# Fitting a helical minibinder to a C92 amidase

The starting design is a helical minibinder of 91 residues. Its second and third helices lie across surface loops of the target, a permuted papain-like amidase of the YaeF/YiiX, C92 family from Paenibacillaceae, possibly a single domain of that enzyme.

Target sequence: MAKYPGTAIEMKAGDVLYSKKSLSTYFVGHVAIVGKSLNVYHAYPYGPGRTEGIDTYVASFANGDTISILRRGDGGTEAGVWAKNHINDIEKYYFNMDLDNVKLNYCSKFVWQAYIYAYNIDISDRNLTLKSRATHIYPDQIRDSSKLSLQGSIKVKK

Starting binder: QSLSDLIEELLQEFIRLLKELLRKLKKGELTEEDLADAFDTFMRKIDKTYEKVSEEDKDAFQKAIEFINEAFIGILFVFAYLFIELKRLKQ

Predicted complex (target, then binder):
């Protein structure tokens, strides 16, 4: 059973990985989602849809950074599958306000879309749907979601 | 409220945030957190301003925002570069 680096926490499909606001997280913070194959999927500023293993993902952060591991109690496999199937639909990293636009995306909107498309749940806790008026989804709203439980954190060591 | 009035509101907030960042840079007090907080504030102002946009102006507002937001992000990276470079020169 695969575990997050430096932890006793088993990796599960649908896990959401959160990193705080910083220059390296494009000011807004960062979120990514774990798929069924235990790859990490995220919209990324410098190569818009990115798929990578957990060790490569963790290595992209600075020494001393923490990555929070968030999990839906009822499971997240279908959100992880959605993310795998749509990661290559992202054409540009862009703070587009249309919640149903996959082509123009950013980290928190992509993860939010995975959960709204898979389960029809709004992990930003704002009662949003794909048809809500244009807005942004923020990484800290996902971090604070009532629909995800903190499992622990990865401490980045280099 | 007209589209131009709403865009002007947003540009006024843009300018206000940049003036505050510049003030902190001049005093040697600018931090990475300040840059992130400024962007967060600007993004939330965009969301709040959008609530006032009429349905007929929605597409035009979104197009204008795309350019304005890209410009703001670019300026934040300039501040980040200056912050880093000024610290290096003081060594």
């Amino acid at each position: 059973m695969a575990k997050y680096p430096g932890t006793a926490i088993e990796m599960k499909a649908g896990d959401v990985l959160y990193s705080k606001k910083s220059l390296s997280t494009y000011f807004v913070g960062h979120v990514a989602i774990v798929g069924k194959s235990l790859n990490v999927y995220h919209a990324y500023p410098y190569g818009p849809g990115r798929t990578e293993g957990i060790d490569t993902y963790v290595a992209s952060f600075a020494n001393g950074d923490t990555i929070s591991i968030l999990r839906r109690g009822d499971g997240g496999t279908e959100a992880g599958v959605w993310a795998k199937n749509h990661i290559n639909d992202i054409e540009k990293y862009y703070f587009n306000m249309d919640l149903d636009n996959v082509k123009l995306n950013y980290c928190s909107k992509f993860v939010w879309q995975a959960y709204i498309y898979a389960y029809n749940i709004d992990i930003s806790d704002r009662n949003l749907t794909l048809k809500s008026r244009a807005t942004h989804i923020y990484p800290d709203q996902i971090r604070d979601s009532s629909k995800l439980s903190l499992q622990g954190s990865i401490k980045v060591k280099k | 409220q007209s589209l131009s009035d709403l865009i002007e509101e947003l540009l006024q907030e843009f300018i206000r945030l940049l003036k505050e960042l510049l003030r902190k840079l001049k005093k040697g007090e600018l931090t990475e957190e300040d840059l992130a907080d400024a962007f967060d504030t600007f993004m939330r102002k965009i969301d709040k301003t959008y609530e006032k946009v009429s349905e007929e102006d929605k597409d035009a507002f979104q197009k204008a925002i795309e350019f304005i937001n890209e410009a703001f992000i670019g300026i934040l990276f300039v501040f980040a570069y200056l912050f880093i470079e000024l610290k290096r020169l003081k060594q």

All structures here are computed, so every effect on binding is a prediction, not a measurement. Each variant makes one replacement in the running best binder and is compared with it.

## Helix 2 along the target's loops

Problem: Binder Phe39 rests on target Phe27, Val28 and Phe95. Does F39D leave predicted affinity intact?

Solution: No, predicted affinity drops sharply. The variant has no reliable modeled placement, probably because a carboxylate sheds its water at great cost in this nonpolar patch and finds no partner there.

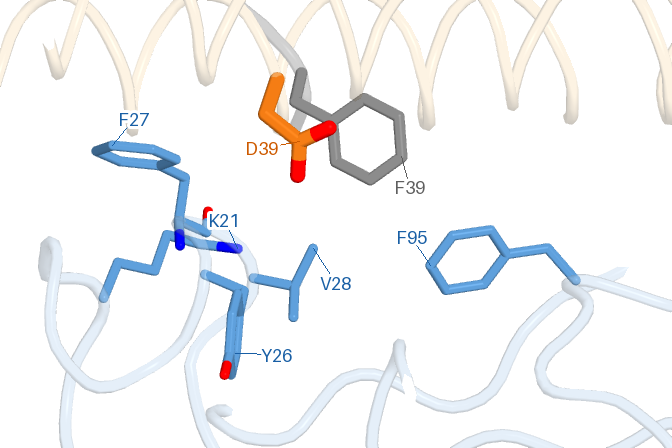
F39D near target Phe27, Val28 and Phe95, with the old side chain gray, the new one orange and target residues blue. These views use one predicted model apiece and draw its polar contacts as dashes; the text goes by what most predictions agree on, which may be fewer bonds.

Problem: Binder Arg44 lies against target Tyr138 and forms a salt bridge with target Asp140. Does R44Y leave binding intact?

Solution: No, it impairs predicted binding. Tyrosine only grazes Tyr138 and cannot form the salt bridge, while binder Asp47 loses a hydrogen bond to the target's His136 backbone. These losses may contribute, as may tyrosine's weaker preference for helices.

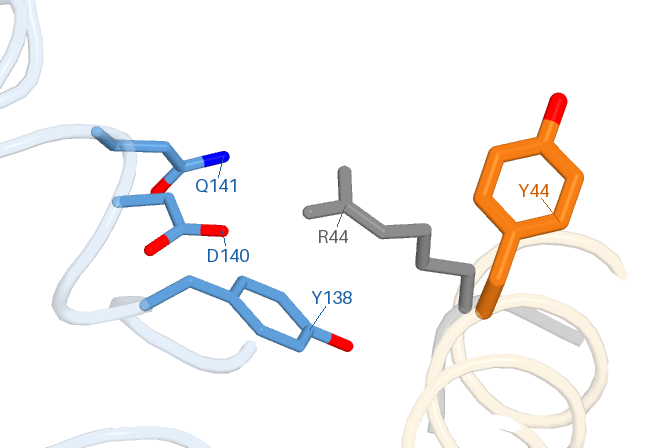
R44Y beside target Tyr138, Asp140 and Gln141.

Problem: Binder Asp47 hydrogen-bonds to target Tyr138 and to both the side chain and backbone of target His136. Would D47N hurt the binder's grip?

Solution: Yes, it is expected to weaken binding greatly, and no dependable bound structure emerges. Asparagine is similar in shape but trades a charged oxygen for a hydrogen-bond donor, which suggests this site prefers a carboxylate.

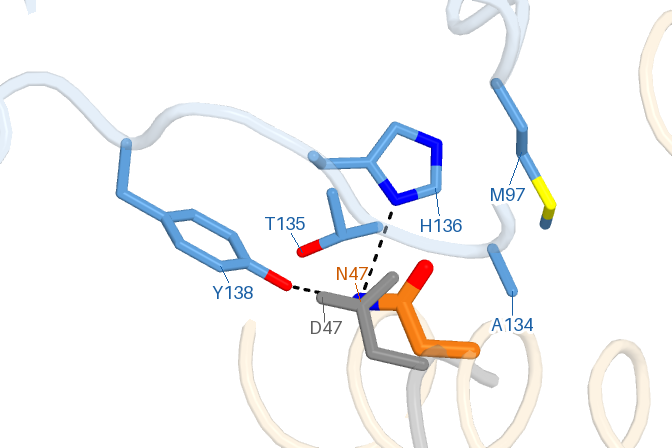
D47N among target Thr135, His136 and Tyr138.

Problem: Binder Ala36 touches target Lys21 and Phe27. Does binding get worse or better with A36L?

Solution: Better, by prediction, and A36L joins the running best. Leucine keeps both neighbors and also reaches target Ser22, probably filling space that alanine leaves open. Nearby, binder Asp40 takes over from binder Asp37 as the salt-bridge partner of Lys21.

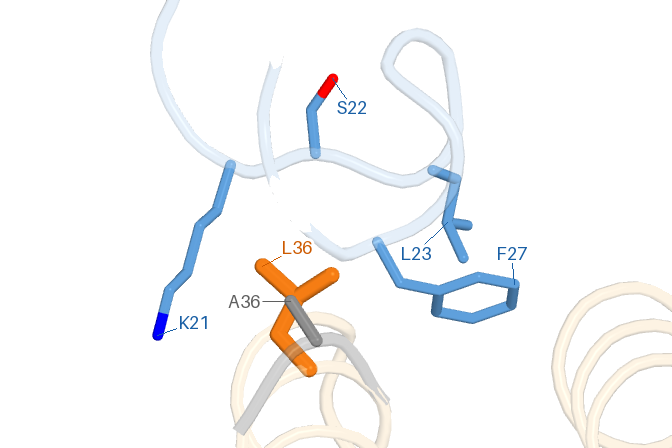
A36L with target Lys21, Ser22, Leu23 and Phe27.

## Helix 3 and the periphery

Problem: In the running best, binder Glu66 pairs with the charge of target Lys92, and both leans on and hydrogen-bonds to target Tyr94. Does E66H affect how the binder binds?

Solution: It doesn't appear to: predicted binding is about the same, and Glu66 stays. Histidine still lies against Tyr94 and hydrogen-bonds to Lys92, so a negative charge seems dispensable here.

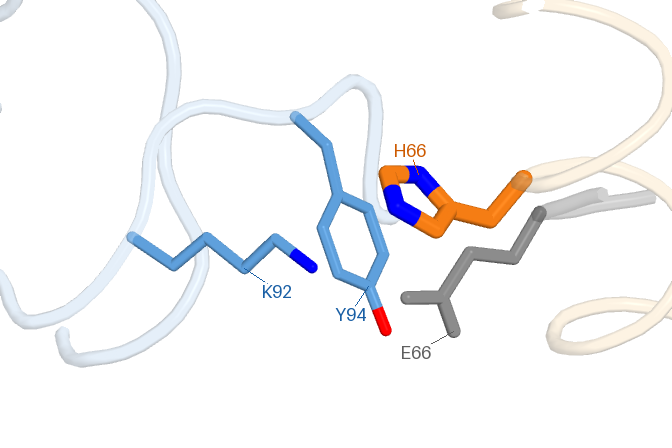
E66H next to target Lys92 and Tyr94.

Problem: Binder Phe61 only brushes target Met97. Is it correct to say that F61Y outperforms the running best?

Solution: No, predicted performance is on par, and Phe61 stays. Tyrosine makes no lasting contact with the target, so its added hydroxyl probably has little to gain or disturb.

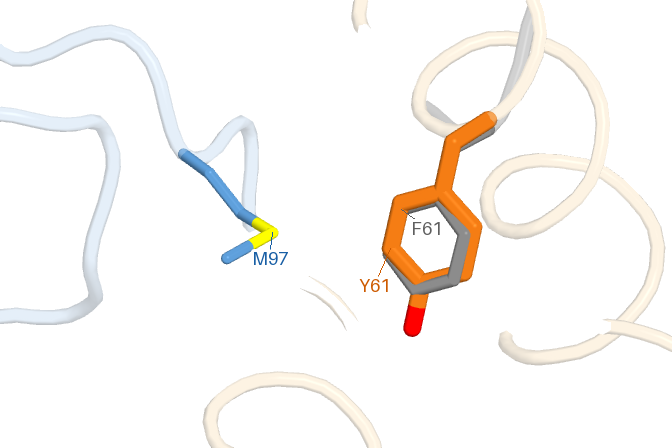
F61Y near target Met97.

Problem: Binder Lys26, in helix 1, has no persistent contact with the target. Does K26E leave predicted affinity intact?

Solution: No, predicted affinity drops. Glutamate makes no steady contact either, but elsewhere binder Asp59 comes close to the like charge of target Asp98, and binder Ile65 leaves target Met97. Any effect of the charge reversal is presumably indirect, and the contacts do not establish a cause.

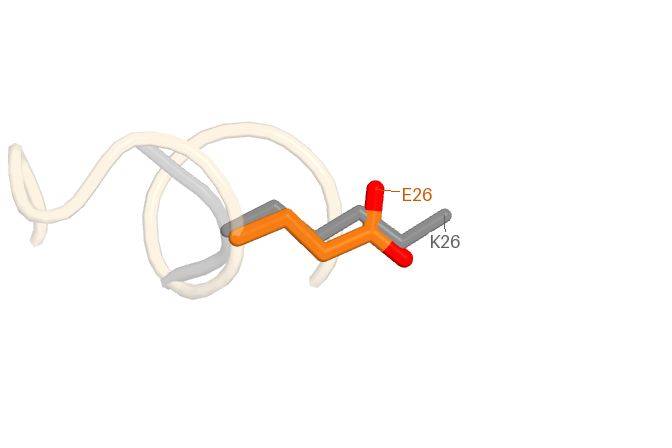
K26E, with the old binder laid onto the new pose and no target residue near enough to draw.

## Facing target Tyr138 and Tyr94

Problem: Binder Met43 nestles among target Phe95, His136 and Tyr138. Does M43I leave binding intact?

Solution: No, it severely impairs predicted binding. Isoleucine touches the same residues, so the contacts alone do not explain the size of the drop. A flexible, unbranched chain may fit between these rings better than one branched next to the backbone. Binder Arg44 also moves near the like charge of target Lys21.

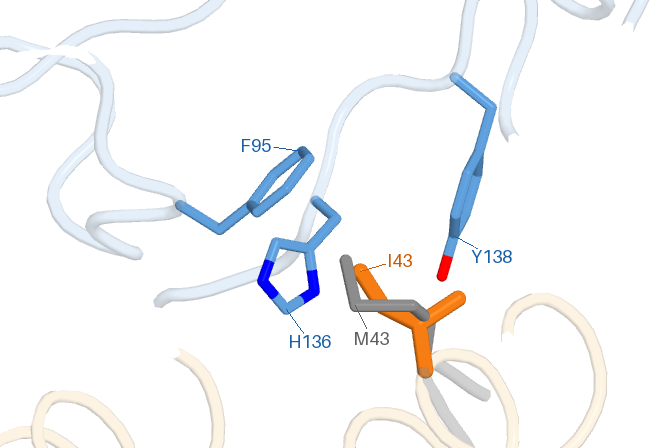
M43I among target Phe95, His136 and Tyr138.

Problem: Binder Glu66 still engages target Lys92 and Tyr94. Would E66G hurt the binder's grip?

Solution: Yes, it would weaken modeled binding. Glycine loses Lys92 and scarcely reaches Tyr94. Since histidine is tolerated, the likely cost is the missing side chain, together with glycine's tendency to loosen a helix.

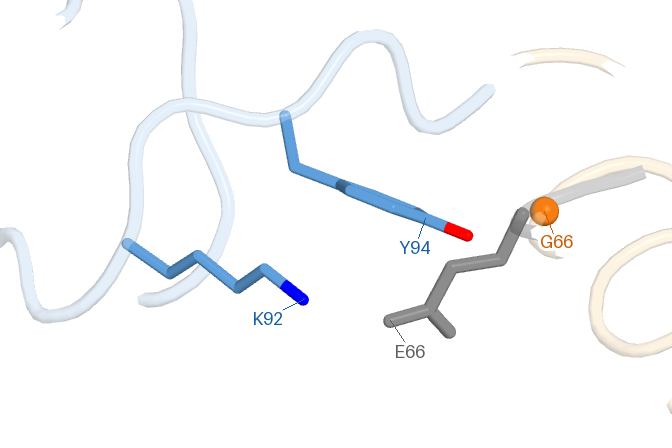
E66G next to target Lys92 and Tyr94.

Problem: In the running best, binder Arg44 now only grazes target Tyr138. Does binding get worse or better with R44P?

Solution: Worse, the prediction says. Proline makes the same faint contact, and this time there is no salt bridge to lose. Lacking a backbone NH, proline probably strains helix 2. The results for both tyrosine and proline fit a role for arginine in supporting that helix.

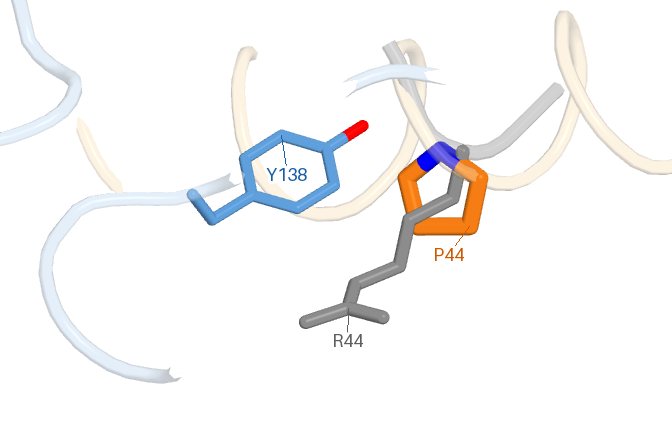
R44P beside target Tyr138.

## Helix 1 and the rim of the interface

Problem: Binder Leu11, in helix 1, makes no steady contact with the target. Does L11E affect how the binder binds?

Solution: It seems to: predicted binding improves, and L11E is carried forward. Glutamate also stays clear of the target. Elsewhere, binder Leu36 shifts from target Lys21 to Leu23, and binder Tyr50 reaches target Thr135. The helices may settle differently, but the contacts give no clear reason for the gain.

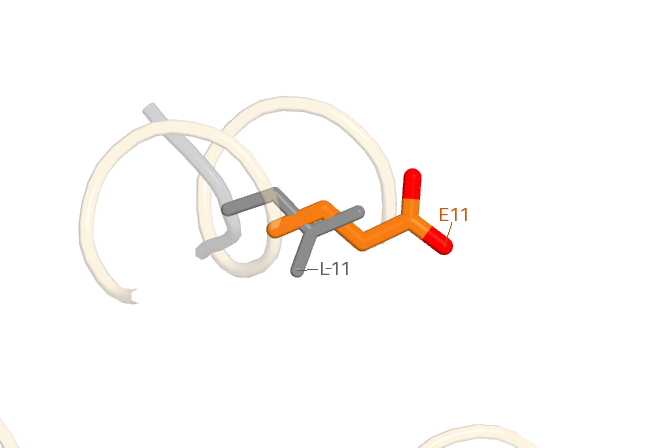
L11E, with no target residue close enough to be drawn.

Problem: Binder Glu55, in helix 3, lies against target Arg133. Is it correct to say that E55K outperforms the running best?

Solution: No, it is predicted to underperform by a wide margin. Lysine has no stable target contact, and binder Asp47 and Tyr50 both lose their packing against target Thr135. Repulsion between lysine and Arg133 plausibly unsettles this end of the interface.

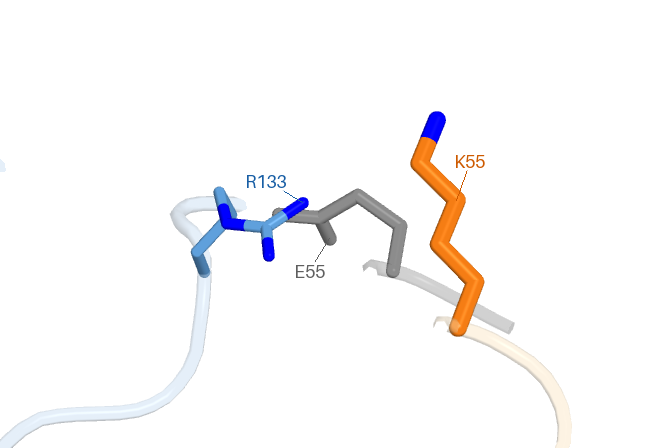
E55K near target Arg133.

Problem: Binder Leu35, in helix 2, sits against target Leu23. Does L35M leave predicted affinity intact?

Solution: No, predicted affinity drops. Methionine keeps the contact, and hydrogen bonds even appear elsewhere, so the contacts do not account for the loss. Perhaps compact leucine fits more snugly and gives up less freedom on binding.

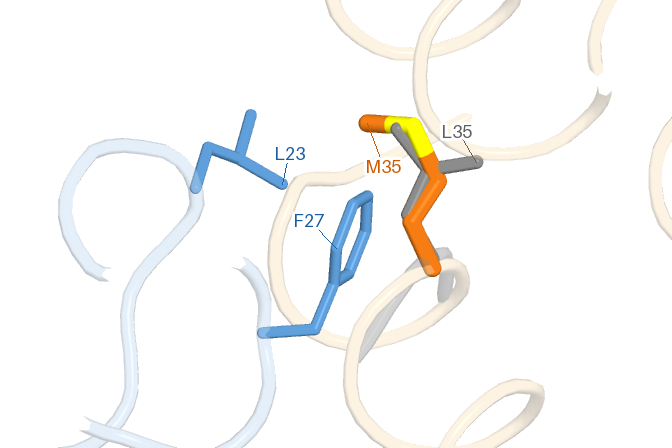
L35M with target Leu23 and Phe27.

Problem: Binder Asp40, in helix 2, forms a salt bridge with target Lys21. Does D40N leave binding intact?

Solution: No, it impairs predicted binding. Asparagine still touches Lys21 and adds a hydrogen bond to the target's Phe27 backbone, but this neutral bond apparently does not repay the lost charge pair.

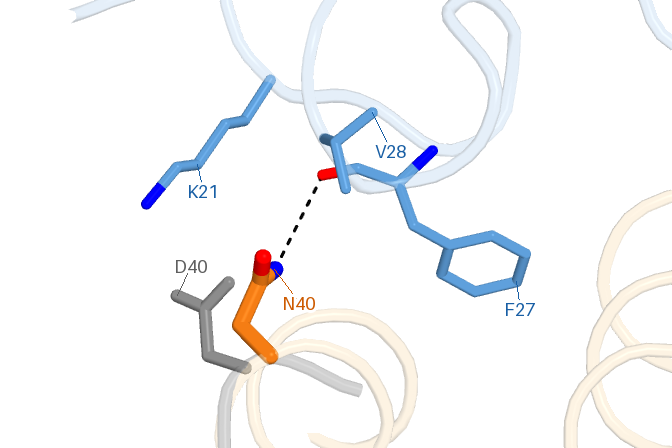
D40N near target Lys21, Phe27 and Val28.

## The target's His136 loop and aromatic patch

Problem: Binder Tyr50, in helix 2, covers target Met97, Ala134 and Thr135. Would Y50Q hurt the binder's grip?

Solution: Yes, it is expected to weaken binding greatly. Glutamine retains Met97 and Ala134 and hydrogen-bonds to the latter's backbone, but loses Thr135, while binder Glu55 leaves target Arg133. The broad ring probably spans these loops in a way a slender amide cannot.

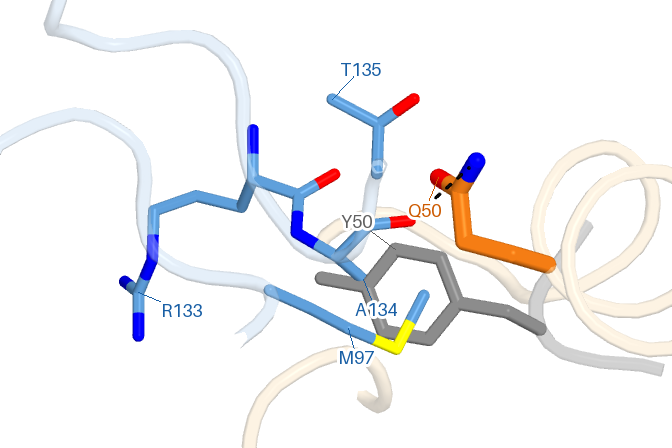
Y50Q among target Met97, Arg133, Ala134 and Thr135.

Problem: Binder Asp47 now touches target Thr135 and hydrogen-bonds to target His136 and Tyr138. Does binding get worse or better with D47S?

Solution: Worse, by prediction. Serine keeps only a hydrogen bond to His136, and binder Met43 also loses Tyr138. As with asparagine, removing the carboxylate seems costly, though the contacts do not show why serine's penalty is milder.

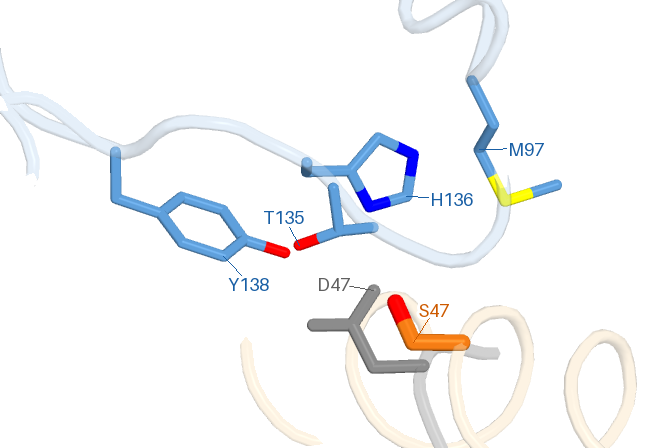
D47S among target Thr135, His136 and Tyr138.

Problem: Binder Ile73, in helix 3, rests on target Phe95. Does I73F affect how the binder binds?

Solution: It seems to: predicted binding improves, and I73F enters the running best. Phenylalanine keeps the same partner, probably offering it a broader, aromatic surface. Binder Leu35 also regains target Phe27, and binder Ile46 reaches target His136.

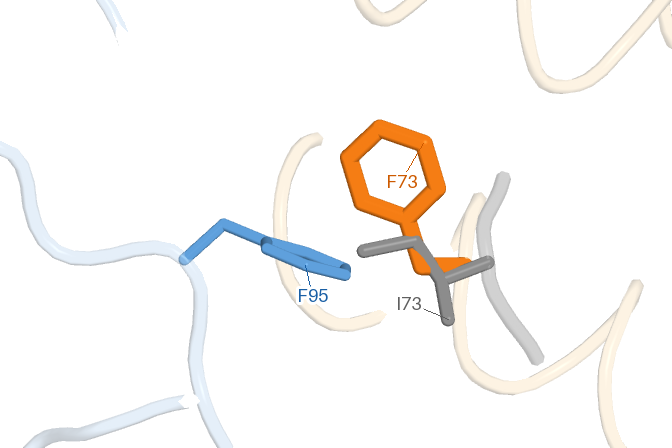
I73F against target Phe95.

Problem: Binder Leu36 now contacts target Ser22, Leu23 and Phe27. Is it correct to say that L36Q outperforms the running best?

Solution: No, it is predicted to underperform badly. Glutamine touches target Lys21 and Phe27 but loses Ser22 and Leu23, and binder Leu35 also leaves Leu23. Together with the gain over alanine, this suggests the site rewards bulk that is nonpolar.

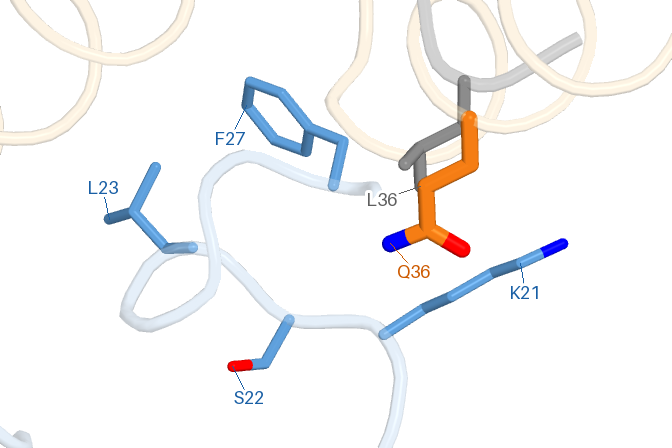
L36Q with target Lys21, Ser22, Leu23 and Phe27.

## What the target wants from a binder

The best design overall carries A36L, L11E and I73F. It has a confidently modeled interface and is predicted to bind far better than the start.

Final binder: QSLSDLIEELEQEFIRLLKELLRKLKKGELTEEDLLDAFDTFMRKIDKTYEKVSEEDKDAFQKAIEFINEAFFGILFVFAYLFIELKRLKQ

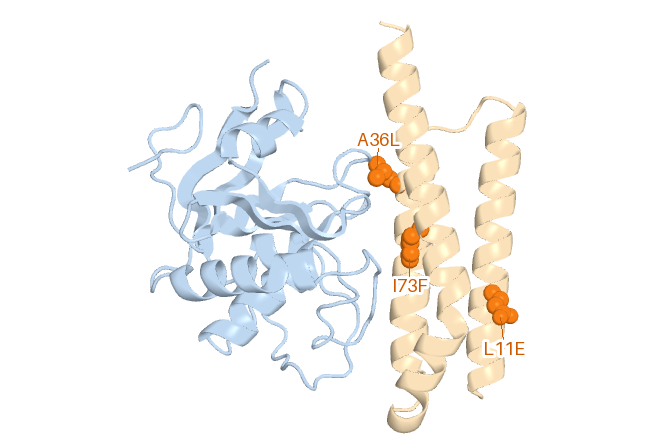
The final complex, with the target pale blue, the binder pale orange and the side chains that differ from the start as orange spheres.

The predictions favor a well-fitted nonpolar surface against target Leu23, Phe27, Val28 and Phe95, supplied by binder Leu35, Leu36, Phe39 and Phe73. Binder Leu76, Phe77 and Ala80 extend that surface but are untested. Along the target's loop from Arg133 to Tyr138, the preferred binder residues are a flexible methionine at 43, an aspartate at 47 to accept hydrogen bonds, and a broad tyrosine ring at 50.

At the rim, the models favor acidic binder residues opposite basic target ones: Asp40 by Lys21, and Glu55 by Arg133. Binder position 66 accepts glutamate or histidine, position 61 accepts phenylalanine or tyrosine, and position 44 does best with arginine among the residues tried. Away from the target, binder Glu11 and Lys26 are preferred for reasons that remain unclear.

The predictions disfavor polar side chains in the nonpolar patch, isoleucine at 43, neutral stand-ins for Asp40 or Asp47, a positive charge facing target Arg133, and proline or glycine at the helical positions tested.